# Charge, Contact and Shape: Worked Problems on an NTF2-Family Target

The target is a nuclear transport factor 2 family protein from Actinomycetota, and the binder is a designed miniprotein.

Target sequence: MPTPLETVRTYYALIDAGDLDGAFDLFDENATVRFGDKDPIVGREAITEHVKNMVLPVAKEIEHRVVSGYEVETGDTTTVICEAVVTYTMLHSGNVHPHNAVTISEVNADGHIVRQRNVGNLGPVISDHKAHAPN

Starting binder sequence: MEELIERYRDEAVRRKLEKAAEIFEIYPELEEAVFRAFREIGGSLEAAREIYEEFKEIYETRKLPPRERLFYAAFYLLYRALALADRLAR

Here is the predicted structure of the unmutated complex.
Amino acid sequence: MPTPLETVRTYYALIDAGDLDGAFDLFDENATVRFGDKDPIVGREAITEHVKNMVLPVAKEIEHRVVSGYEVETGDTTTVICEAVVTYTMLHSGNVHPHNAVTISEVNADGHIVRQRNVGNLGPVISDHKAHAPN
Amino acid sequence: MEELIERYRDEAVRRKLEKAAEIFEIYPELEEAVFRAFREIGGSLEAAREIYEEFKEIYETRKLPPRERLFYAAFYLLYRALALADRLAR
Repeated sequence: MPTPLETVRTYYALIDAGDLDGAFDLFDENATVRFGDKDPIVGREAITEHVKNMVLPVAKEIEHRVVSGYEVETGDTTTVICEAVVTYTMLHSGNVHPHNAVTISEVNADGHIVRQRNVGNLGPVISDHKAHAPN
Repeated sequence: MEELIERYRDEAVRRKLEKAAEIFEIYPELEEAVFRAFREIGGSLEAAREIYEEFKEIYETRKLPPRERLFYAAFYLLYRALALADRLAR
């Protein structure tokens, strides 16, 4: 069975492959995700739909390049803190926007992500999309 | 994978091979499986593309385990890297 860090790396690799359904199958059915300070998105199905709506009309490609990863025991779970350079290639403009991001992922004993927080500055990505996307 | 990556100078080709190598770090057994699949098709890029398109239909309609999904991801990365390298060499 993969380590919790290997699970998070698998999640990134599946996102980068465009396999969003496969990526979120790594999440527990009742998992939550927070983007920055926003309220949690609850449930694997809702999370998958949210990310599809955030990514598919915006990015031609996404790439995660892992910089560091740490595992910390947190009771019955293991928390993975992972820093990556995340690069968006914009669908409409073709412009490329890298940024440093940190994901904090809590992985249960069954190897599923039960809680994740994403911290990263998507400002350039959002601005580029607004400026170049057809309305 | 290190020796294969060193054969190419183009950054885009190398990056795709490096991403495949990262997958093989997670599941080392996939490296042999992916290269075996390429050998079985004689290294044909056309056949590799057809195989990936068939696999994509399968994994979009079935709940495959993460390791099997990563097999296809790595296979596709290798195909894209070699296809790009082939175009650049022409």

Every structure here is a computer model, and every verdict on binding is a prediction drawn from those models, not a laboratory measurement.

## R15H with I26W

Problem: Two swaps are made together in the binder's helix 2. Arg15 becomes histidine and Ile26 becomes tryptophan. Does the pair help?

Solution: No; the double swap is far less likely to bind, by the model, so the starting design remains the running best. There, Arg15 forms a salt bridge with target Glu63, though it also sits near the like-charged Arg65, and Ile26 rests against target Glu6 and Arg9. The variant has no reliably modelled placement, so its new contacts are unknown. Histidine carries a weaker positive charge than arginine, which may cost the link to Glu63, but the tryptophan could equally be to blame.

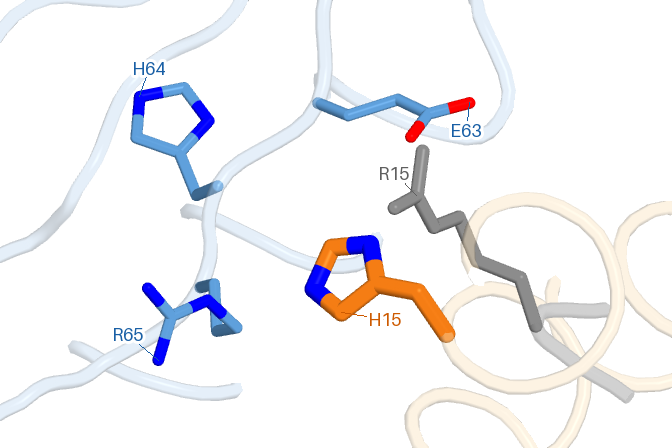
Close-up of R15H, with the old side chain in gray, the new one in orange and target residues Glu63, His64 and Arg65 in blue. These views use one predicted model apiece and draw its polar contacts as dashes; a bond that most other predictions lack is treated as absent in the text.

## R15Y with I26N

Problem: The same two helix 2 positions change again, now to tyrosine at 15 and asparagine at 26. What becomes of the complex?

Solution: The pair is predicted to destabilize it severely, and the running best stands. Tyrosine has no positive charge to offer Glu63, and asparagine puts a polar group where isoleucine lies against Glu6 and Arg9. Either loss could contribute, but the model finds no dependable pose, and the trial cannot separate the two.

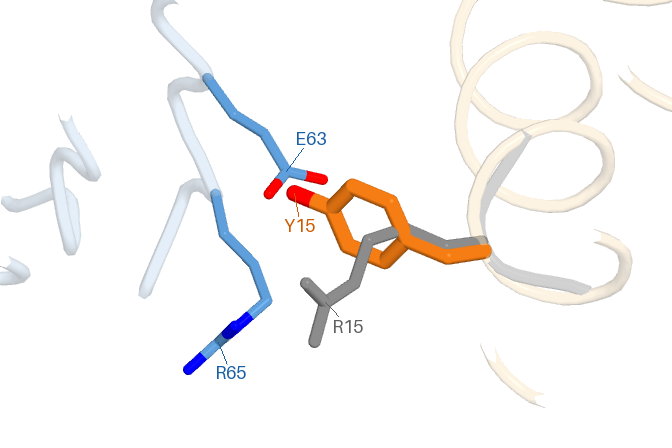
Close-up of R15Y, laid onto the earlier design's pose, with target residues Glu63 and Arg65.

## K19Q with I26V

Problem: Lys19, also on helix 2, becomes glutamine, while Ile26 becomes the slightly smaller valine. Is this gentler pair tolerated?

Solution: It is not: the predicted effect is strongly negative, and the running best is unchanged. Before the swap, Lys19 lies against target Asp16, pairs with its charge and hydrogen-bonds to the backbone of His64. Glutamine is neutral, so it cannot keep the salt bridge, a plausible reason for the fall. The valine's share is unknown, since the variant's pose is too uncertain to read.

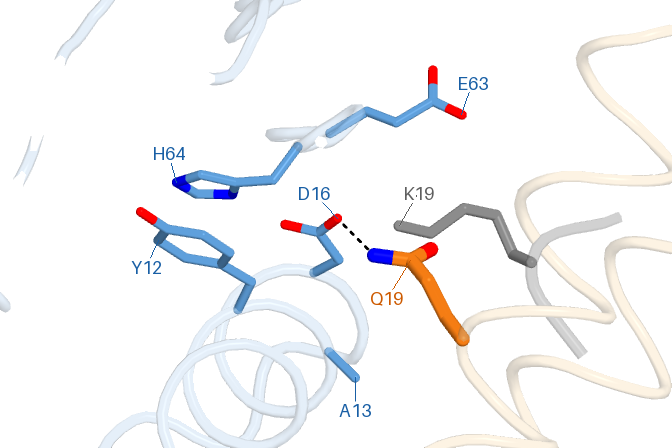
Close-up of K19Q, with target residues Tyr12, Ala13, Asp16, Glu63 and His64.

## R15V with R69K and L70I

Problem: Arg15 on helix 2 becomes valine. On helix 5, Arg69 becomes lysine and Leu70 becomes isoleucine. Can the binder absorb all three?

Solution: By the model, this triple swap is much less likely to bind, and the running best carries on. Valine gives up the charge that Arg15 offers Glu63. The helix 5 swaps are milder: lysine keeps the positive charge that Arg69 pairs with target Asp19, and isoleucine stays nonpolar where Leu70 meets Thr10, Ala13 and Leu14. The lost charge at 15 is one possible cause, but no trustworthy pose emerges to test it.

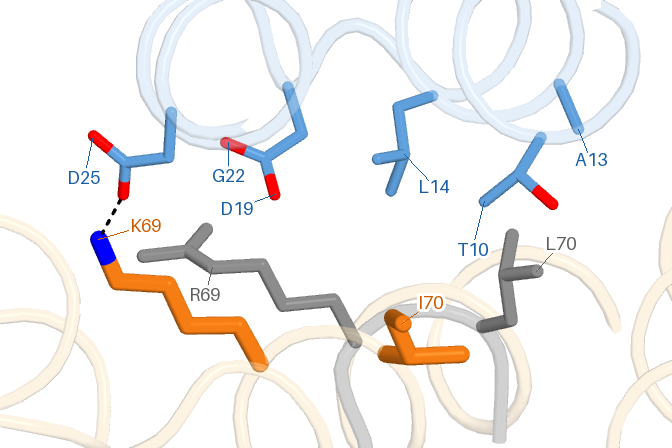
Close-up of R69K and L70I, with target residues Thr10, Ala13, Leu14, Asp19, Gly22 and Asp25.

## R15K with E25Q and I26T

Problem: Three helix 2 residues change at once. Arg15 becomes lysine, Glu25 becomes glutamine and Ile26 becomes threonine. How does the design fare?

Solution: Very poorly: the trio is predicted to destabilize the complex by a wide margin, and the running best is kept. Lysine preserves the charge at 15, but glutamine removes the negative charge that Glu25 pairs with target Arg9. That loss may matter, as may the smaller, more polar threonine. With no settled pose for the variant, the blame stays shared.

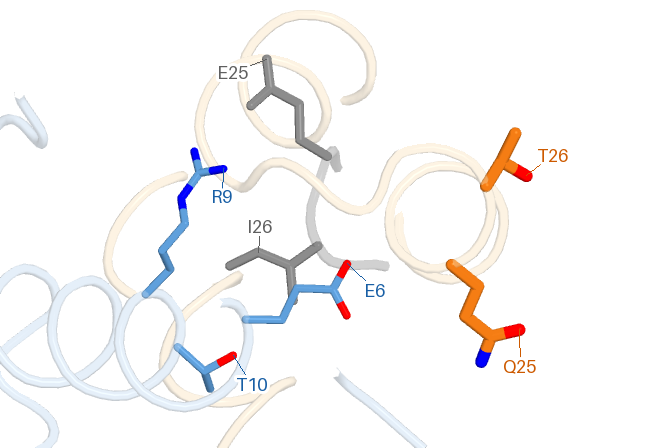
Close-up of I26T and E25Q, laid onto the earlier design's pose, with target residues Glu6, Arg9 and Thr10.

## K63Y with R69S and A73V

Problem: Lys63, in a loop, becomes tyrosine. On helix 5, Arg69 becomes serine and Ala73 becomes valine. Does the new mix of side chains serve the binder?

Solution: The predicted effect is heavily negative, so the running best does not move. Lys63 pairs with target Asp25, and Arg69 pairs with Asp19 while lying against Gly22; Ala73 only grazes Ala17. The first two swaps remove positive charges that face acidic residues, which could explain the drop. The model gives the variant no firm placement, and valine's role cannot be isolated.

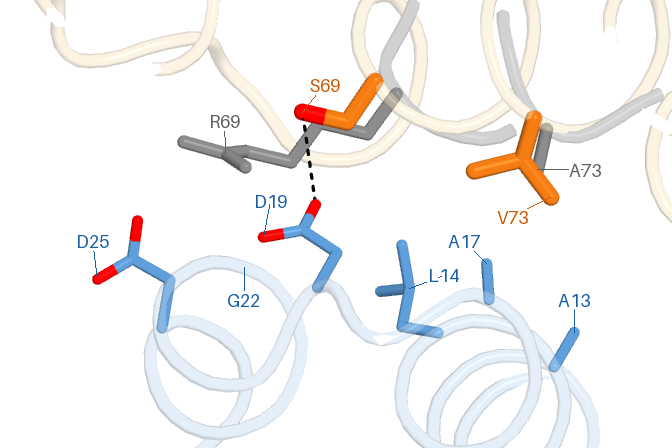
Close-up of R69S and A73V, with target residues Ala13, Leu14, Ala17, Asp19, Gly22 and Asp25.

## A12E with E18H and E22R

Problem: Three more helix 2 residues change. Ala12 becomes glutamate, Glu18 becomes histidine and Glu22 becomes arginine. Is binding more or less likely?

Solution: More likely, by the model, and this triple variant becomes the running best. Glu22 had only brushed Arg9 and His64; Arg22 lies against Glu63, forms a salt bridge with it and hydrogen-bonds to the backbone of His64. His18 lightly meets Glu63, while Glu12 sits uncomfortably near the like-charged Glu61. Around them, Arg15 trades its salt bridge with Glu63 for one with Glu61, Lys16 gains one with Glu61, and Lys19 exchanges its old polar links for a hydrogen bond to the backbone of Asp16. Opposite charges at Arg22 and Glu63 offer a sensible reason for the gain, though the three swaps are not tested apart.

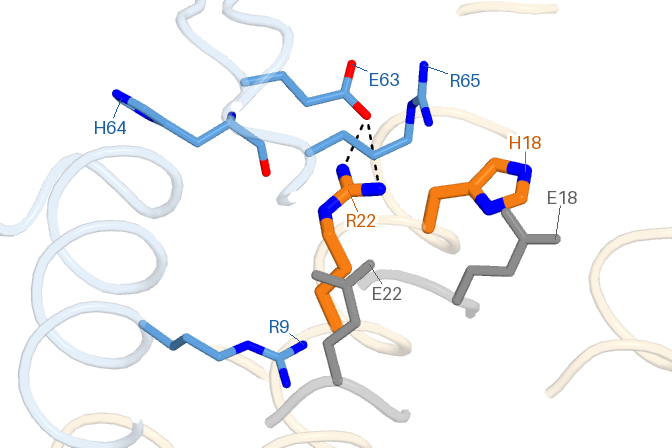
Close-up of E22R and E18H, with target residues Arg9, Glu63, His64 and Arg65.

## A73Y

Problem: Ala73 on helix 5 is replaced by the much larger tyrosine. Does the added bulk pay?

Solution: This swap is predicted to destabilize the complex, and the running best holds. Tyr73 does gain fuller contact with target Ala17, and binder Tyr27 picks up a hydrogen bond to Thr10. Elsewhere, however, Lys16 loses its salt bridge with Glu61 and Lys19 its hydrogen bond to the backbone of Asp16, even as Glu12 moves clear of Glu61. Perhaps the large ring shifts the fit enough to cost those polar links.

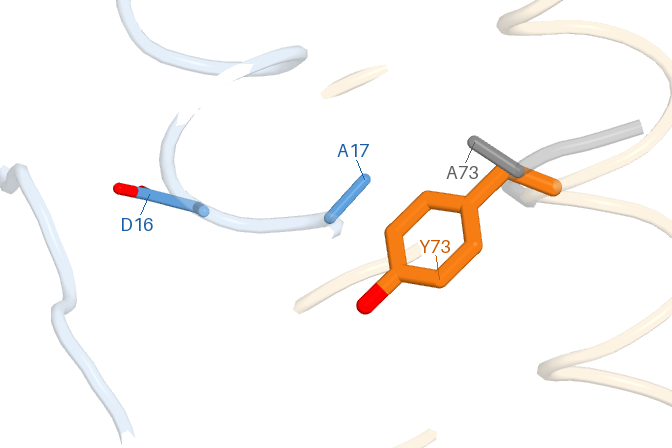
Close-up of A73Y, with target residues Asp16 and Ala17.

## Y27L with L70Y

Problem: Tyr27, in a loop, becomes leucine, and Leu70 on helix 5 becomes tyrosine. Can an aromatic residue and an aliphatic one change places?

Solution: By the model, the exchange leaves the binder far less likely to bind, and the running best is retained. Tyr27 had touched Pro2 and Thr10 only lightly, whereas Leu70 lay against Thr10, Ala13 and Leu14. Tyrosine is bulkier and more polar than leucine, so it may suit that nonpolar patch poorly. The variant's pose is not dependable, and the loop swap may contribute too.

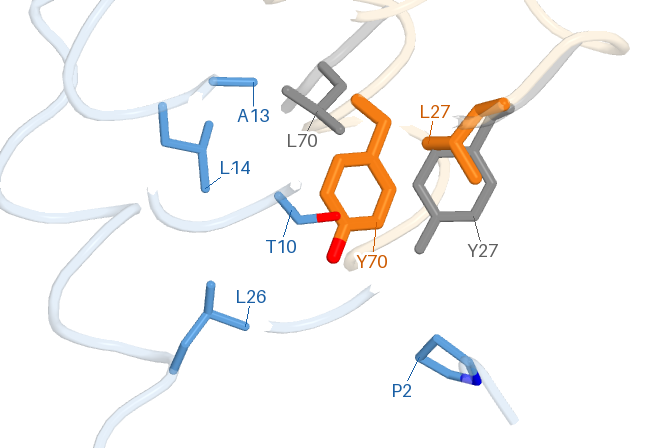
Close-up of L70Y and Y27L, laid onto the earlier design's pose, with target residues Pro2, Thr10, Ala13, Leu14 and Leu26.

## K56R

Problem: Lys56 on helix 4 becomes arginine, one positive side chain for another. Does anything change?

Solution: Hardly anything: the predicted effect is neutral, and the running best stays in place without the swap. Neither lysine nor arginine makes a lasting contact with the target here. Conserved charge and the absence of a partner both fit the flat result.

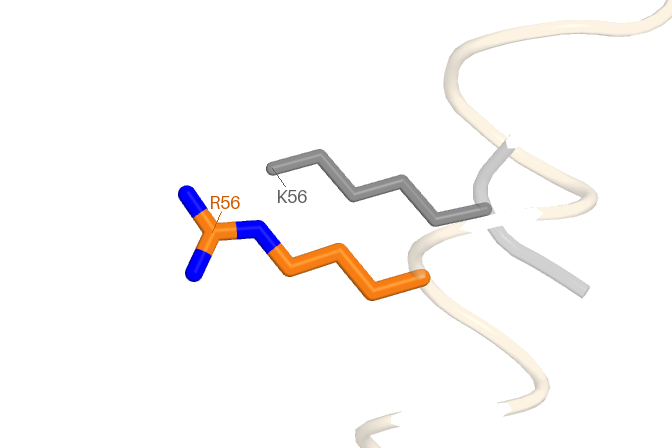
Close-up of K56R, where no target residue is close enough to be drawn.

## I23Y with I26T

Problem: Two isoleucines on helix 2 change together, Ile23 to tyrosine and Ile26 to threonine. Will the helix still fit the target?

Solution: The model says it fits far worse; the pair is predicted to be strongly destabilizing, and the running best persists. Ile23 lightly touches target Ala13, and Ile26 lies against Arg9. Tyrosine may be too large for its spot, while threonine is more polar than isoleucine. Which matters more is hidden, because the variant has no convincing pose.

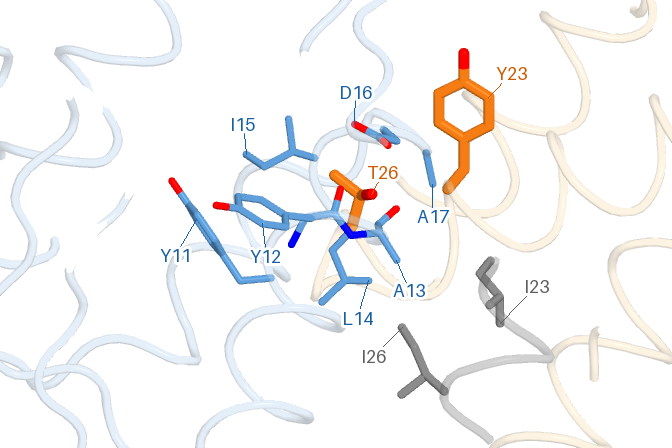
Close-up of I26T and I23Y, laid onto the earlier design's pose, with target residues Tyr11, Tyr12, Ala13, Leu14, Ile15, Asp16 and Ala17.

## I41G

Problem: Ile41 on helix 3 loses its whole side chain by becoming glycine. What does the prediction make of it?

Solution: The predicted effect is positive, and the glycine variant becomes the running best. Position 41 has no lasting contact with the target before or after. The one recorded shift nearby is unfavorable on its face, with Arg22 now close to the like-charged Arg65. The contacts therefore do not explain the gain.

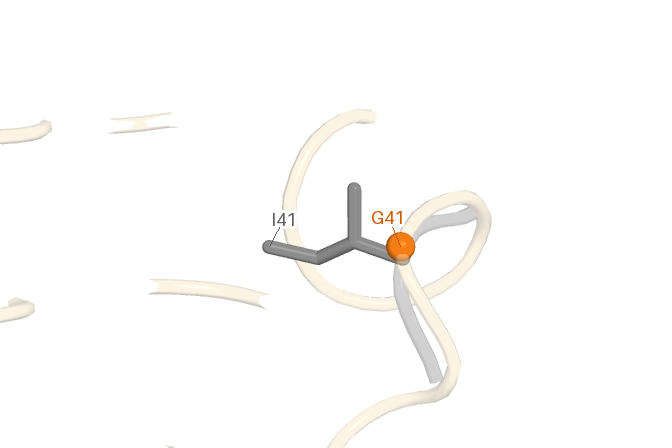
Close-up of I41G, where no target residue is close enough to be drawn.

## E25D

Problem: Glu25 on helix 2 becomes aspartate, which has the same charge on a shorter side chain. Is charge alone enough?

Solution: Apparently not: this single swap is far less likely to bind, by the model, and the running best remains. Glu25 forms a salt bridge with target Arg9. Aspartate may fall short of that partner, though the model offers no clear pose in which to check.

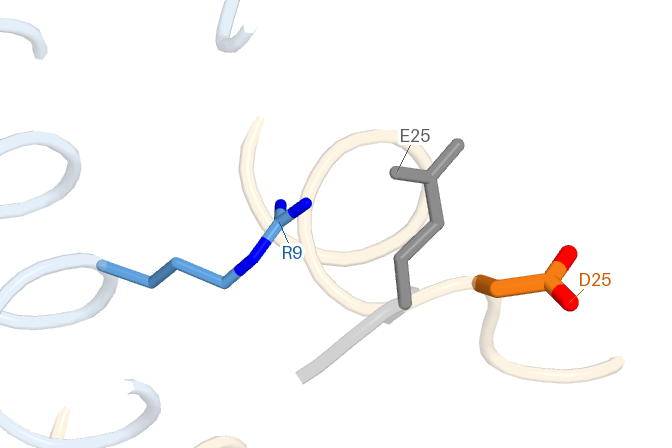
Close-up of E25D, with target residue Arg9.

## E11P with Y76L

Problem: Glu11 on helix 2 becomes proline, and Tyr76 on helix 5 becomes leucine. Which way does the prediction lean?

Solution: Towards tighter binding: the pair is predicted to stabilize the complex, and it is carried forward as the running best. Neither position has a steady target contact before or after, so the interface gives no reason for the gain. Nor can the credit be divided between proline and leucine.

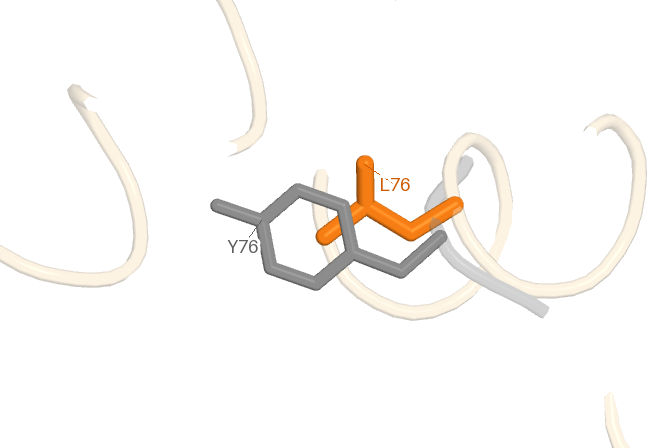
Close-up of Y76L, where no target residue is close enough to be drawn.

## H18K

Problem: His18 on helix 2 becomes lysine, adding a firmer positive charge close to target Glu63. Is that an advantage?

Solution: The model judges it a disadvantage. Binding is predicted to be less likely, and the running best keeps its histidine. Both side chains make only slight contact with Glu63, and lysine forms no salt bridge there. The contacts leave the decline unexplained.

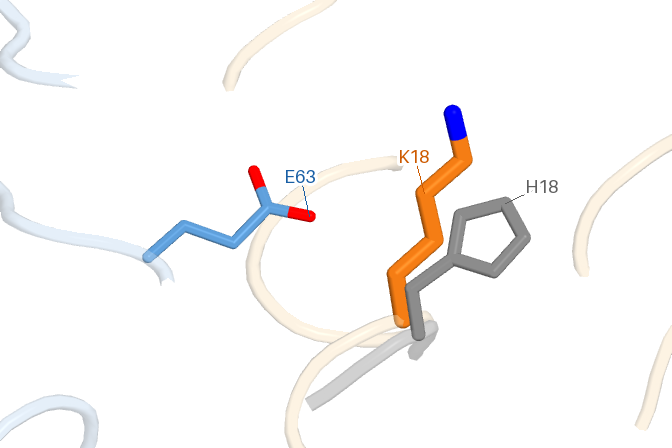
Close-up of H18K, with target residue Glu63.

## L70A

Problem: Leu70 on helix 5 is trimmed to alanine. How much does the larger side chain matter?

Solution: A great deal, by prediction: the swap strongly destabilizes the complex, and the running best keeps leucine. Leu70 lies against target Thr10 and Leu14, while Ala70 holds no steady contact with either. A new hydrogen bond from Tyr27 to Thr10 does not rescue the result. Lost nonpolar contact is the likely reason.

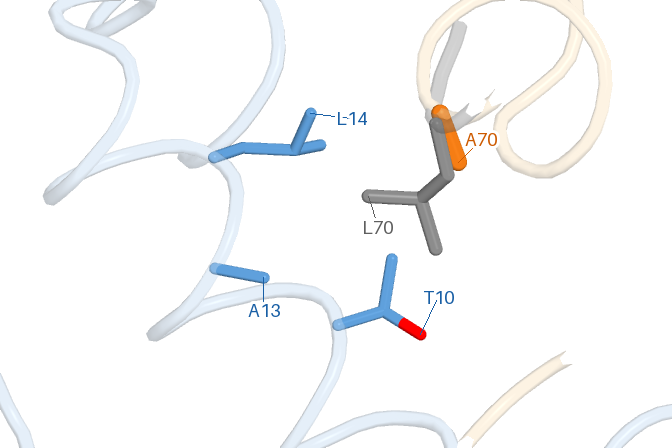
Close-up of L70A, with target residues Thr10, Ala13 and Leu14.

## I23L

Problem: Ile23 on helix 2 becomes leucine, equal in size and equally nonpolar but branched differently. Does the distinction count?

Solution: It counts heavily in the model, which finds this variant much less likely to bind; the running best is untouched. Ile23 makes only light contact with target Ala13, and the leucine version yields no pose worth trusting. Since size and polarity barely change, side-chain shape is the remaining suspect.

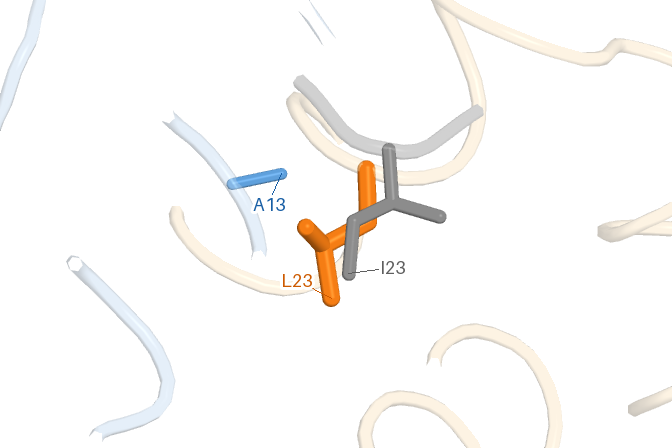
Close-up of I23L, with target residue Ala13.

## R22S with I26V

Problem: On helix 2, Arg22 becomes serine and Ile26 becomes valine. Can the helix spare the arginine?

Solution: The predicted effect is sharply negative, and the running best stays. Arg22 lies against Glu63 and Arg65 and pairs with Glu63, whereas Ser22 merely skims His64. Val26 still makes contact, touching Glu6 as well as Arg9. Tyr27 gains a hydrogen bond to Thr10 and Leu70 reaches Ala13, but Arg69 loses Gly22. The missing salt bridge is the plainest candidate, although valine was not tested alone.

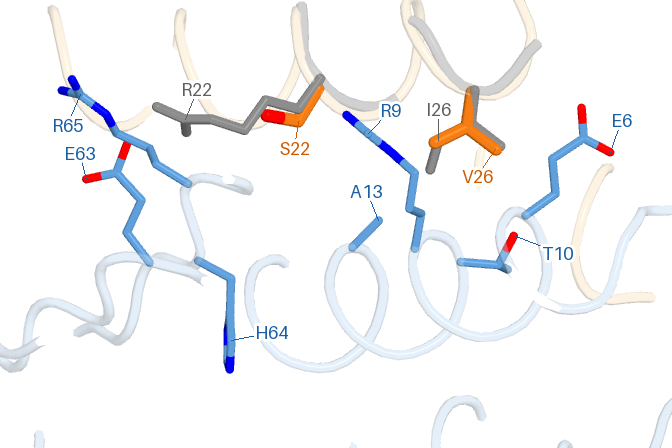
Close-up of I26V and R22S, with target residues Glu6, Arg9, Thr10, Ala13, Glu63, His64 and Arg65.

## Y59F with P66M

Problem: Tyr59 on helix 4 becomes phenylalanine, losing its hydroxyl, and Pro66 on helix 5 becomes methionine. Does the pair improve the fit?

Solution: No, it is predicted to destabilize the complex, and the running best is not replaced. Phe59 still lies against target Asp19 but loses tyrosine's hydrogen bond to it. Met66 keeps Leu26 and adds Thr10, and Arg15 gains contact with Glu63. The lost hydrogen bond may outweigh these additions, though the two swaps remain untested separately.

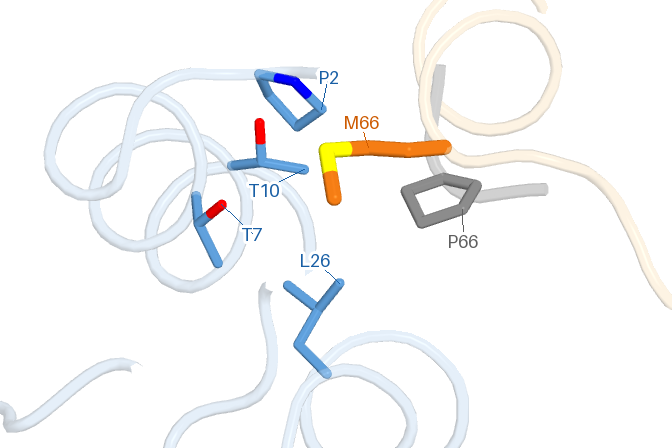
Close-up of P66M, with target residues Pro2, Thr7, Thr10 and Leu26.

## The final design

The overall best is the design carrying A12E, E18H, E22R, I41G, E11P and Y76L. By the model, it is far more likely to bind than the starting design, and its predicted interface is confident.

Final binder sequence: MEELIERYRDPEVRRKLHKAARIFEIYPELEEAVFRAFREGGGSLEAAREIYEEFKEIYETRKLPPRERLFYAAFLLLYRALALADRLAR

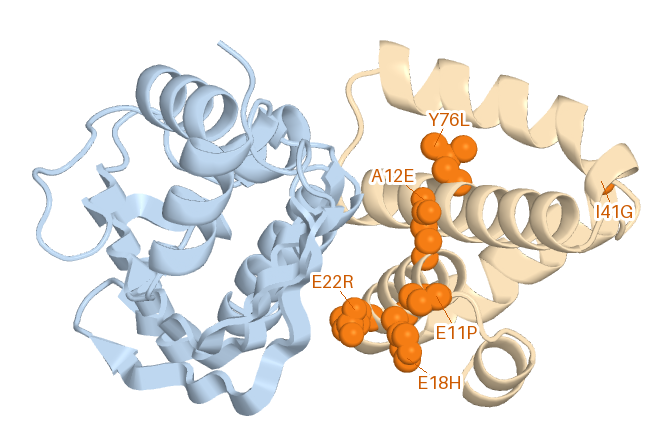
The whole final complex, with the target in pale blue, the binder in pale orange and the side chains that differ from the start as orange spheres.

## What this target wants from a binder

The predictions favor a helix 2 whose charges answer those of the target. Positive side chains at 15, 19 and 22 face acidic Glu61 and Glu63. Arg22 is the best supported, since it arrives in a favorable trial and its loss accompanies a large decline, both times with other swaps. Arginine at 15 and lysine at 19 look worth keeping, but their replacements were never tested alone. At 25, the predictions favor glutamate opposite Arg9; even aspartate, tested alone, fares far worse.

Nonpolar contact matters as well. Leucine at 70 suits the patch around Thr10 and Leu14, and trimming it to alanine is costly by itself. Isoleucine is favored at 23, where leucine alone fails in the model. It also looks sensible at 26, though every replacement there came with another swap. At 73, small alanine is preferred to tyrosine.

Near Asp19, Arg69 and Tyr59 supply a salt bridge and a hydrogen bond that seem worth preserving, again with shared evidence. Histidine is preferred to lysine at 18, for reasons the contacts do not show.

The predictions caution against removing charges that have partners, shortening Glu25, or assuming that added bulk or extra contact will help. They also show that positions away from the target can matter: glycine at 41 helps in the model, as does the joint change to proline at 11 and leucine at 76, without any contact that explains why.